# Side-chain replacements in a nanobody against a Marinobacterium anti-sigma factor

The surface covered by this nanobody was mostly helical, with exposed leucines and aromatic rings lying among acidic and basic side chains. It belonged to an anti-sigma regulatory factor (Ser/Thr protein kinase) from Marinobacterium. A surface of this kind offers both nonpolar area to bury and polar groups to pair with.

Target sequence: MSDLSLSRGAERSLQIANRHSEIPRMSLWLEQALSDMGVPSAVRFKFDLSANEAVTNIIDYAFSDERGHQIDLQLTLAGGELSLEIIDDGRAFNPLEFEAEPIPVRLEDATPGGLGVKLIRHYMDRCDYRRKDDVNHLVLVCGL

Starting nanobody sequence: EVQLVESGGGLVQAGGSLRLSCVASGITIGSDVLAWYRQPPGNERDWVATIFGTKTYYADSVKGRFTVSRDNAKNTLYLQMNSLEPEDTATYYCWDIDAEIWGQGTLVTVSS

Predicted starting complex, target first:
Amino acid sequence: MSDLSLSRGAERSLQIANRHSEIPRMSLWLEQALSDMGVPSAVRFKFDLSANEAVTNIIDYAFSDERGHQIDLQLTLAGGELSLEIIDDGRAFNPLEFEAEPIPVRLEDATPGGLGVKLIRHYMDRCDYRRKDDVNHLVLVCGL
Amino acid sequence: EVQLVESGGGLVQAGGSLRLSCVASGITIGSDVLAWYRQPPGNERDWVATIFGTKTYYADSVKGRFTVSRDNAKNTLYLQMNSLEPEDTATYYCWDIDAEIWGQGTLVTVSS
């Protein structure tokens, strides 16, 4: 591993518990890591919003218990391409197959949820999911 | 049919404040990702702010001075602009990512 982590580094990682209370910690980490990599604010918000939606879905749907599961995040900048890999040991769950419901017609039905995949696909240039060795891997990619 | 209409622009002196509104019709914006963009004269359209649920995001150039908010009962997106500078002069547009539509814009001119 190179000792260049104090400059504009190419990799950052974080591990969080599978609880909603960890999402603010993820957002703070992501903002700092992307800022350190020189990523403009217009791109930084896209990743935070997409990561928040993806991780919320993983927490809500990939685990059937409250046991100490972990979600690993790895951020990489290489060749002008920014990628975030989100790794969990939950049951097989692809957040990219979770489609949002149509926009509600009535205001009393204007509840949150169901928009995460559409939002992720809108902001990211590429989204990939694979299940390997009982581990879910979601990769979100955006060019600079 | 589906429309976003901005209003509240105008001429204001540096240091002043304005509140922009974007009223949606034909859709319910309550759960949508909504954004403000601005286009300075002779320049490209720049991102200003985004709101989704309780999450808000701001361009570095406006952080601390601008506040985006939403009133779901009025189906309206707001941009409160404080401590305005001449560099904030632009046509301001709202955008709804879910409906993939832009408003028509409202001109803000900040004089020295």

All structures and changes in binding described here came from computation, not experiment. Residues are numbered sequentially along each chain, without an antibody numbering scheme.

In the starting model, the binder's CDR2 residues T50, F52 and Y57 covered a patch around target F45 and L49, while I97 and D98 in CDR3 met target L115, H122 and Y123. Each step made one or two replacements in the template, meaning the best design up to that point, and was judged against it.

## Step 1: F52L+I97H

Combining F52L in CDR2 with I97H in CDR3 gave a far poorer predicted binder. Binder F52 had rested against target L49, E53, L115 and L119, whereas the smaller leucine reached only L49 and L119. Binder H97 stayed against target H122 and Y123, as the isoleucine had, and added a hydrogen bond to H122. The missing aromatic ring was a plausible cause, although the two replacements were not separated.

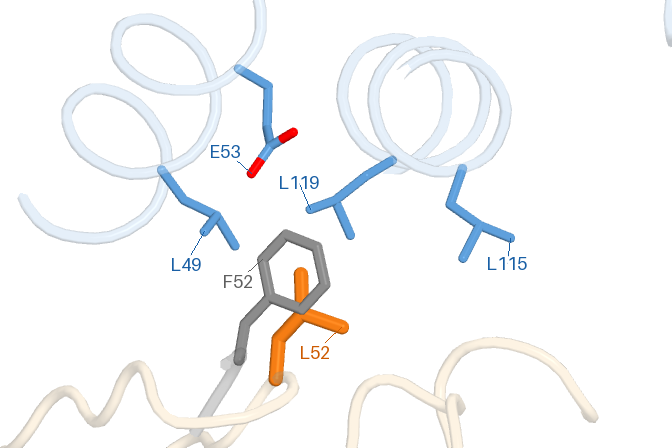
F52L beside target L49, E53, L115 and L119, with the old side chain in gray, the new one in orange and target residues in blue. Here and below, any dashes link polar atoms that lie close in one sampled model; only those that persist from model to model count as bonds in the text.

## Step 2: T50L+Y57A

With T50L+Y57A, both in CDR2, computed binding went down sharply. In the template, binder T50 touched target F45, and binder Y57 lay across target F45, D48 and L49 while hydrogen bonding to D48. The variant could not be placed reliably, so its contacts were unknown. Alanine lacks both ring and hydroxyl, and leucine needs more room than threonine, so either change could have disturbed this patch.

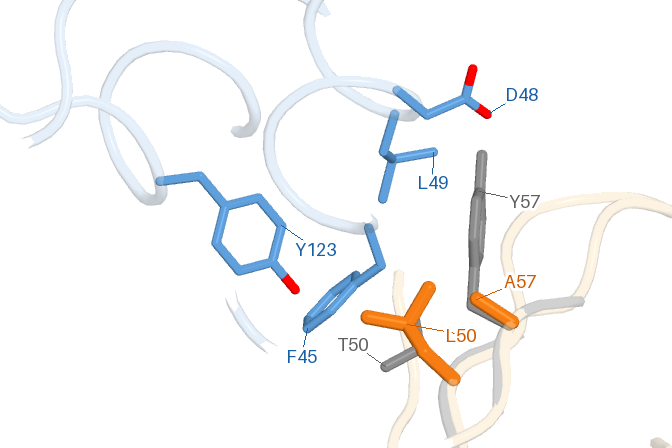
T50L+Y57A laid onto the template's pose, near target F45, D48, L49 and Y123.

## Step 3: Y57A+A59S

Pairing Y57A with another CDR2 replacement, A59S, also ranked far worse. The nanobody adopted a different pose, in which its A57 met target L115 instead of the patch around F45. Binder A59 had only grazed target S41, and the serine found no consistent partner. Because steps 2 and 3 shared Y57A, they suggested that the tyrosine helped hold the binder in position.

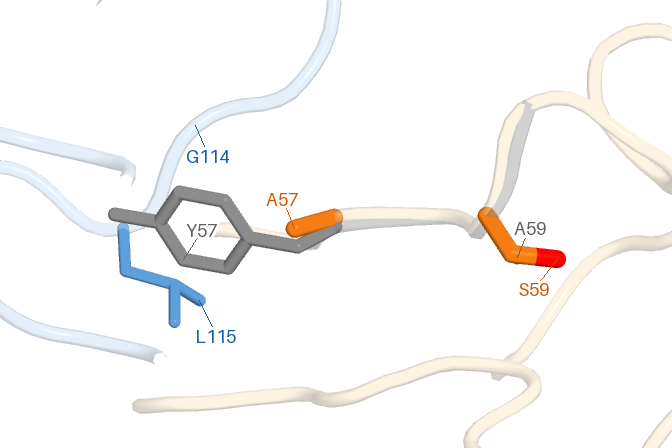
Y57A+A59S with target G114 and L115, the old binder superimposed on the new pose.

## Step 4: S31Y+T50R

S31Y in CDR1 together with T50R in CDR2 was predicted to diminish binding greatly. Binder S31 had brushed target L115 and binder T50 had contacted target F45, but no dependable arrangement emerged for the variant. Both replacements added bulk, and arginine brought a charge to a position facing a nonpolar ring. Crowding or an unpaired charge might therefore have been responsible.

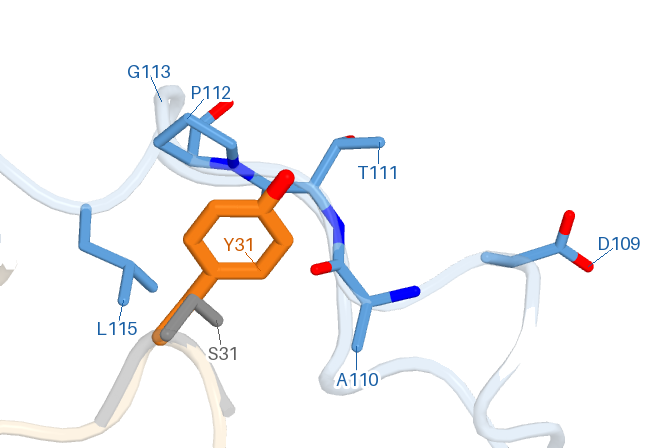
S31Y laid onto the template's pose, beside target D109 through G113 and L115.

## Step 5: F52W

The single CDR2 replacement F52W left computed binding about level. The tryptophan retained contact with target L49, E53 and L119, gave up L115, and reached N52, P112 and G113. The site apparently had room for a larger ring, but touching more residues brought no clear advantage. The starting design remained the template.

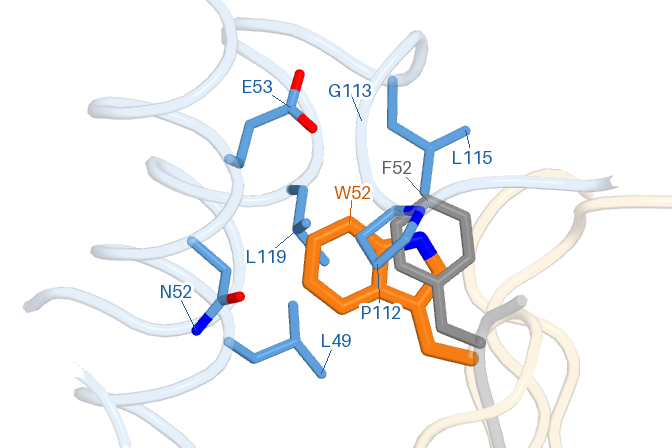
F52W among target L49, N52, E53, P112, G113, L115 and L119.

## Step 6: T50M+K55G

The CDR2 pair T50M+K55G was expected to hurt binding badly. The template had binder T50 against target F45 and a salt bridge from binder K55 to target E53, while the variant's placement was too uncertain to interpret. Glycine cannot form that bridge and makes a loop more flexible, and methionine may have been too long for position 50. The result did not distinguish these explanations.

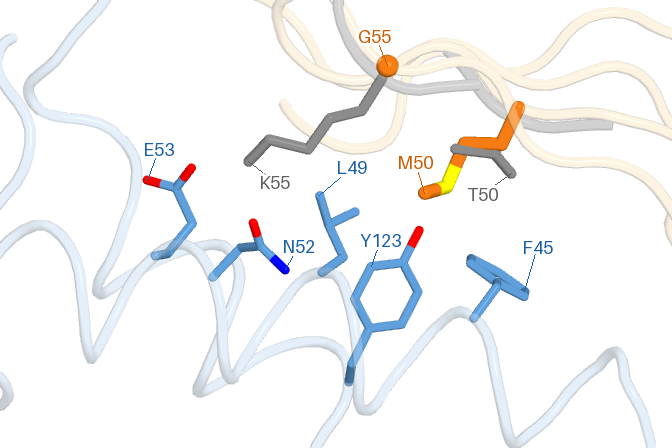
T50M+K55G laid onto the template's pose, with target F45, L49, N52, E53 and Y123.

## Step 7: D98E

D98E in CDR3 was predicted to boost binding, and the variant became the template. Binder D98 had leaned on target L115, whereas E98 made a backbone hydrogen bond to target K118. Glutamate keeps the negative charge of aspartate and adds a methylene group. That extra length may have let the loop settle more comfortably beside the positively charged lysine.

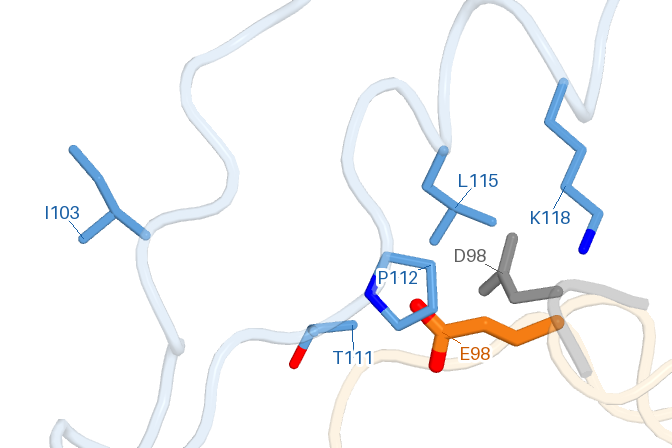
D98E with target I103, T111, P112, L115 and K118.

## Step 8: Y57M+W95L

The variant carrying Y57M in CDR2 and W95L in CDR3 ranked far worse than the new template. Binder Y57 had covered target F45, D48 and L49, and binder W95 had rested on target H122. With both rings removed, the model yielded no trustworthy pose. Methionine and leucine are hydrophobic, but they lack broad, flat faces, and methionine could not be expected to reproduce the hydrogen bond to target D48. Any of these losses might have mattered.

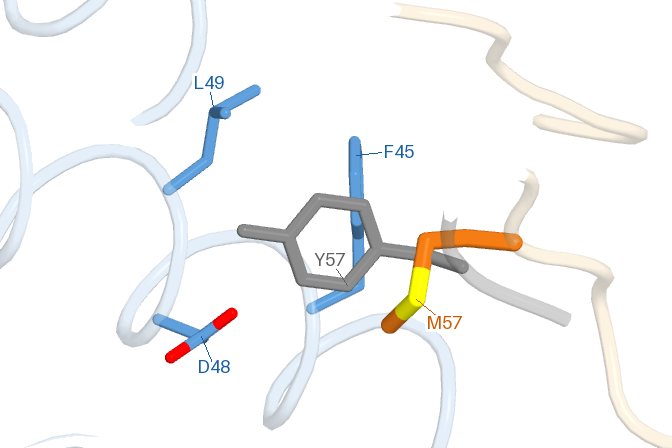
Y57M next to target F45, D48 and L49.

## Step 9: T50F+F52Y

Computed binding fell steeply with T50F+F52Y in CDR2. Binder F50 kept the threonine's contact with target F45 and extended to L49 and Y123. Binder Y52 still met target L49, E53 and L119, but lacked the contact that F52 had made with L115. These contacts alone did not explain so large a drop. One possibility was that a bulky ring at position 50 kept its neighbors from seating properly.

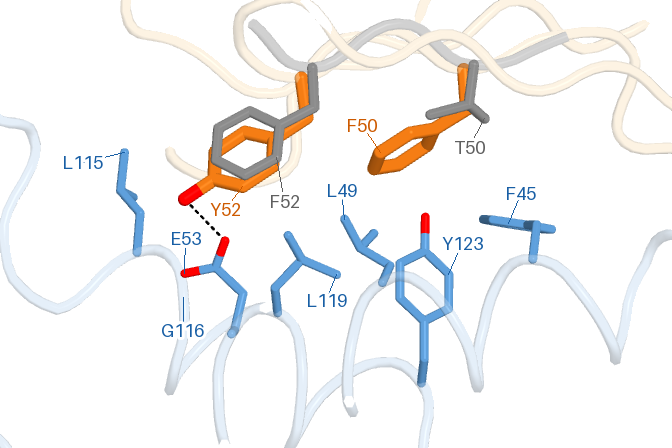
T50F+F52Y amid target F45, L49, E53, L115, L119 and Y123.

## Step 10: F52Y+K55L

F52Y+K55L, also in CDR2, produced a better predicted binder, and both replacements joined D98E in the template. Binder Y52 preserved the ring's contacts with target L49, L115 and L119 and reached P112. It also formed hydrogen bonds to target E53 and to the backbone of G113, G114 and L115. Binder K55 had been lying against target N52 in the preceding template, and L55 touched both N52 and P112.

Tyrosine seemed suited to a site where leucines bordered polar groups, although K55L may have shared the credit. Since step 9 had also contained F52Y, the loss there probably arose from T50F or from its combination with the tyrosine.

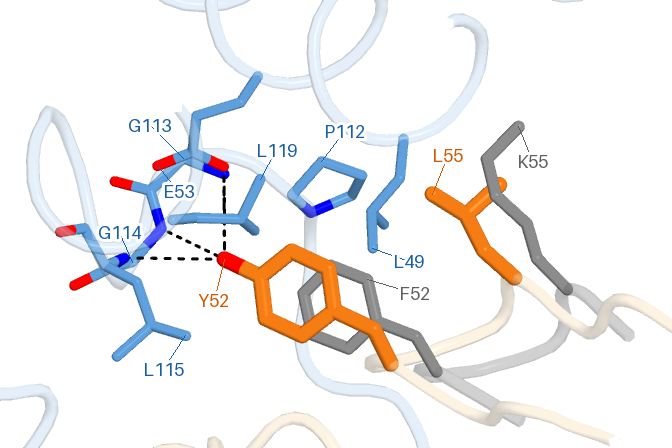
F52Y+K55L with target L49, E53, P112 through L115, and L119.

## Step 11: V33L

V33L in CDR1 ranked about the same as the template and was not kept. Binder V33 had contacted target L115 and L119, while the longer leucine contacted L49, L119 and Y123. This looked like an even trade within the same hydrophobic patch.

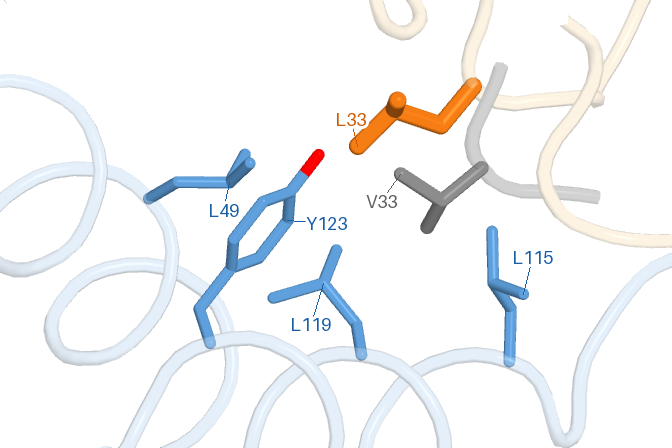
V33L near target L49, L115, L119 and Y123.

## Step 12: Y52L+Y58N

Y52L+Y58N in CDR2 was predicted to diminish binding severely. Binder L52 touched only target L49, losing the tyrosine's other packing and its hydrogen bonds to target E53 and the backbone of G113 through L115. Binder position 58 skimmed target S41 both before and after. Position 52 was thus the likelier source of the damage, in agreement with step 1.

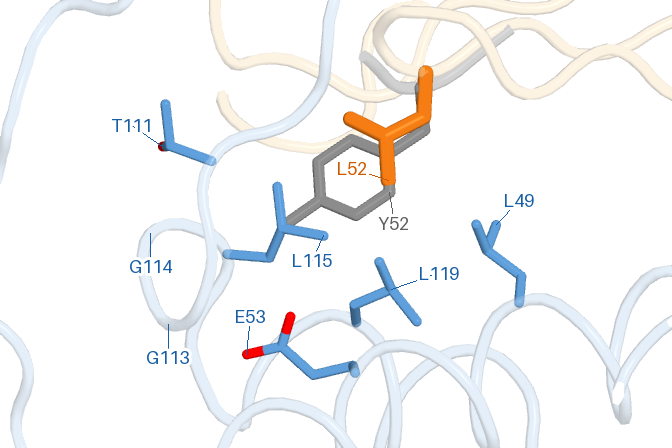
Y52L facing target L49, E53, G113, G114, L115 and L119.

## Step 13: Y57I

On its own, the CDR2 replacement Y57I made a much poorer predicted binder. Binder Y57 had lain over target F45, D48 and L49, with hydrogen bonds to D48 and the backbone of L49. The isoleucine variant had no well-defined position on the target. This step isolated position 57 and suggested that a branched hydrophobic side chain could not stand in for a flat ring with a polar tip.

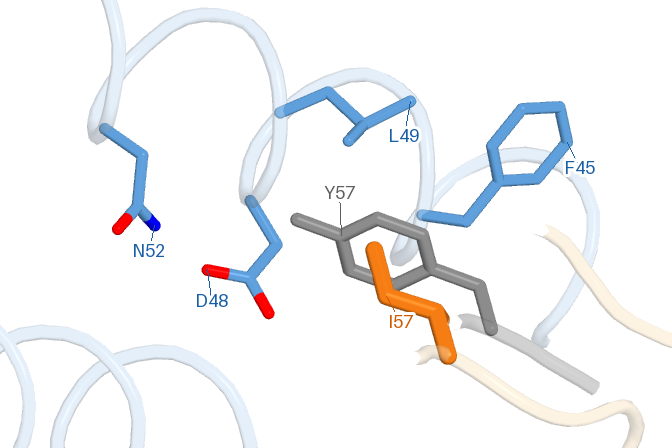
Y57I alongside target F45, D48, L49 and N52.

## Step 14: S31T

S31T in CDR1 was expected neither to help nor to hurt appreciably, and the template kept its serine. Binder S31 had made only glancing contact with target A110 and L115, and threonine made none that persisted. A small change at the rim of the interface presumably had little to disturb.

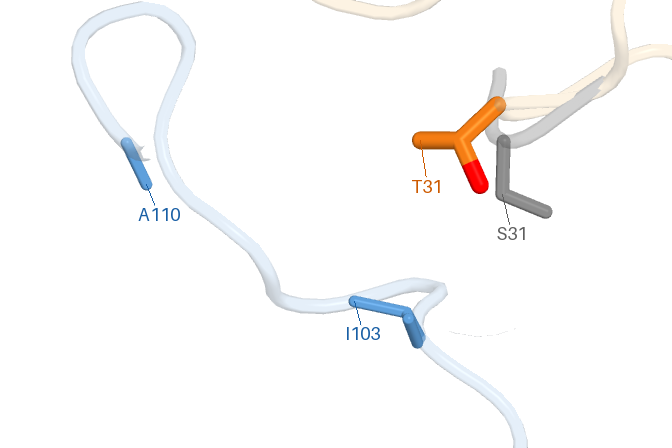
S31T with target I103 and A110.

## Step 15: I97L+A99F

With I97L+A99F in CDR3, computed binding went up, and both replacements were carried forward. Binder I97 had sat against target H122 and Y123, whereas L97 lay against K118, L119 and H122. Nearby, binder E98 lost a salt bridge that it had made to target K118 in the template and gained contact with target L115, while binder E100 came to rest on K118.

Neither alanine nor phenylalanine at binder position 99 held a lasting contact with the target. The gain may have come from a repacking of CDR3, to which either replacement could have contributed.

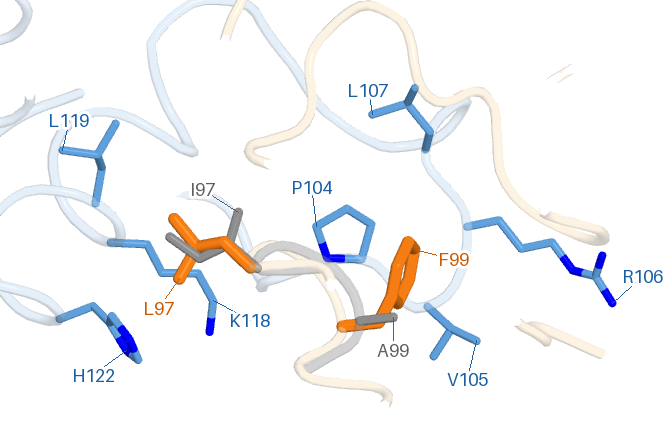
I97L+A99F with target P104 through L107, K118, L119 and H122, the old binder superimposed on the new pose.

## Step 16: T50V+Y57F

T50V+Y57F in CDR2 ranked far worse, leaving the template unchanged. Binder V50 still touched target F45, and binder F57 still covered target F45, D48 and L49, but the hydrogen bonds to D48 and the L49 backbone were gone. In the binder's framework, D60 lost its packing against target S41, and K63 lost its salt bridge to target E31.

Each replacement roughly preserved shape while removing a hydroxyl. The lost hydrogen bonds pointed toward Y57F, although a role for T50V could not be excluded.

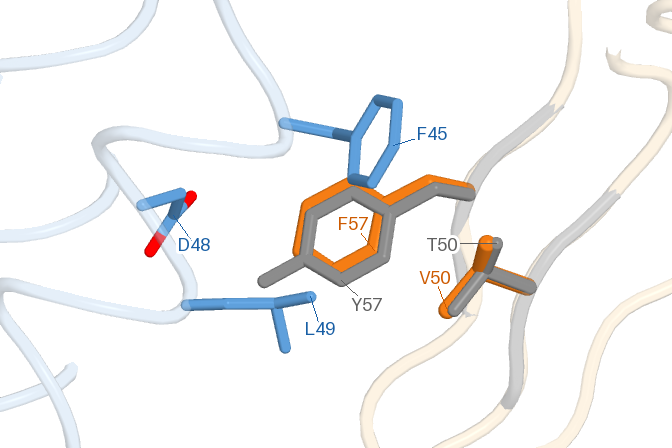
T50V+Y57F with target F45, D48 and L49, the old binder superimposed on the new pose.

## The resulting design: F52Y+K55L+I97L+D98E+A99F

The best design overall was the template from step 15, which included the replacements from steps 7 and 10. It ranked far better than the starting nanobody, and its interface was predicted with confidence.

Final nanobody sequence: EVQLVESGGGLVQAGGSLRLSCVASGITIGSDVLAWYRQPPGNERDWVATIYGTLTYYADSVKGRFTVSRDNAKNTLYLQMNSLEPEDTATYYCWDLEFEIWGQGTLVTVSS

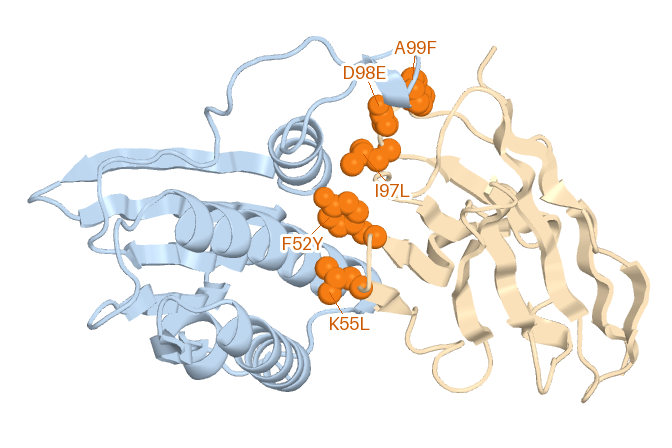
The whole final complex, with the target in pale blue, the binder in pale orange and the side chains that differ from the start as orange spheres.

## What this target wanted from a binder

The predictions favored tyrosines at binder positions 52 and 57, each combining ring packing with a hydrogen bond to an acidic residue. In the final model, Y57 covered target F45 and L49 and bonded to D48, while Y52 covered target L49 and L119 and bonded to E53. Phenylalanine and tryptophan were also accommodated at position 52. Beside these rings, the favored binder kept a small threonine at position 50 against target F45 and carried a leucine at 55 against target N52.

In CDR3, the predictions favored hydrophobic side chains toward target L119 and H122, supplied by binder L97 and W95, and glutamates at 98 and 100 near target L115 and K118. The binder's framework added W47 on target F45 and salt bridges from D60 and K63 to target R44 and E31, respectively, although these positions were never varied. Conservative replacements at binder positions 31 and 33 made little difference.

The predictions argued against replacing binder Y57, reducing position 52 to leucine, or adding bulk at position 50. Of these warnings, only the one for Y57 was supported by a single replacement, and the others were inferred from pairs.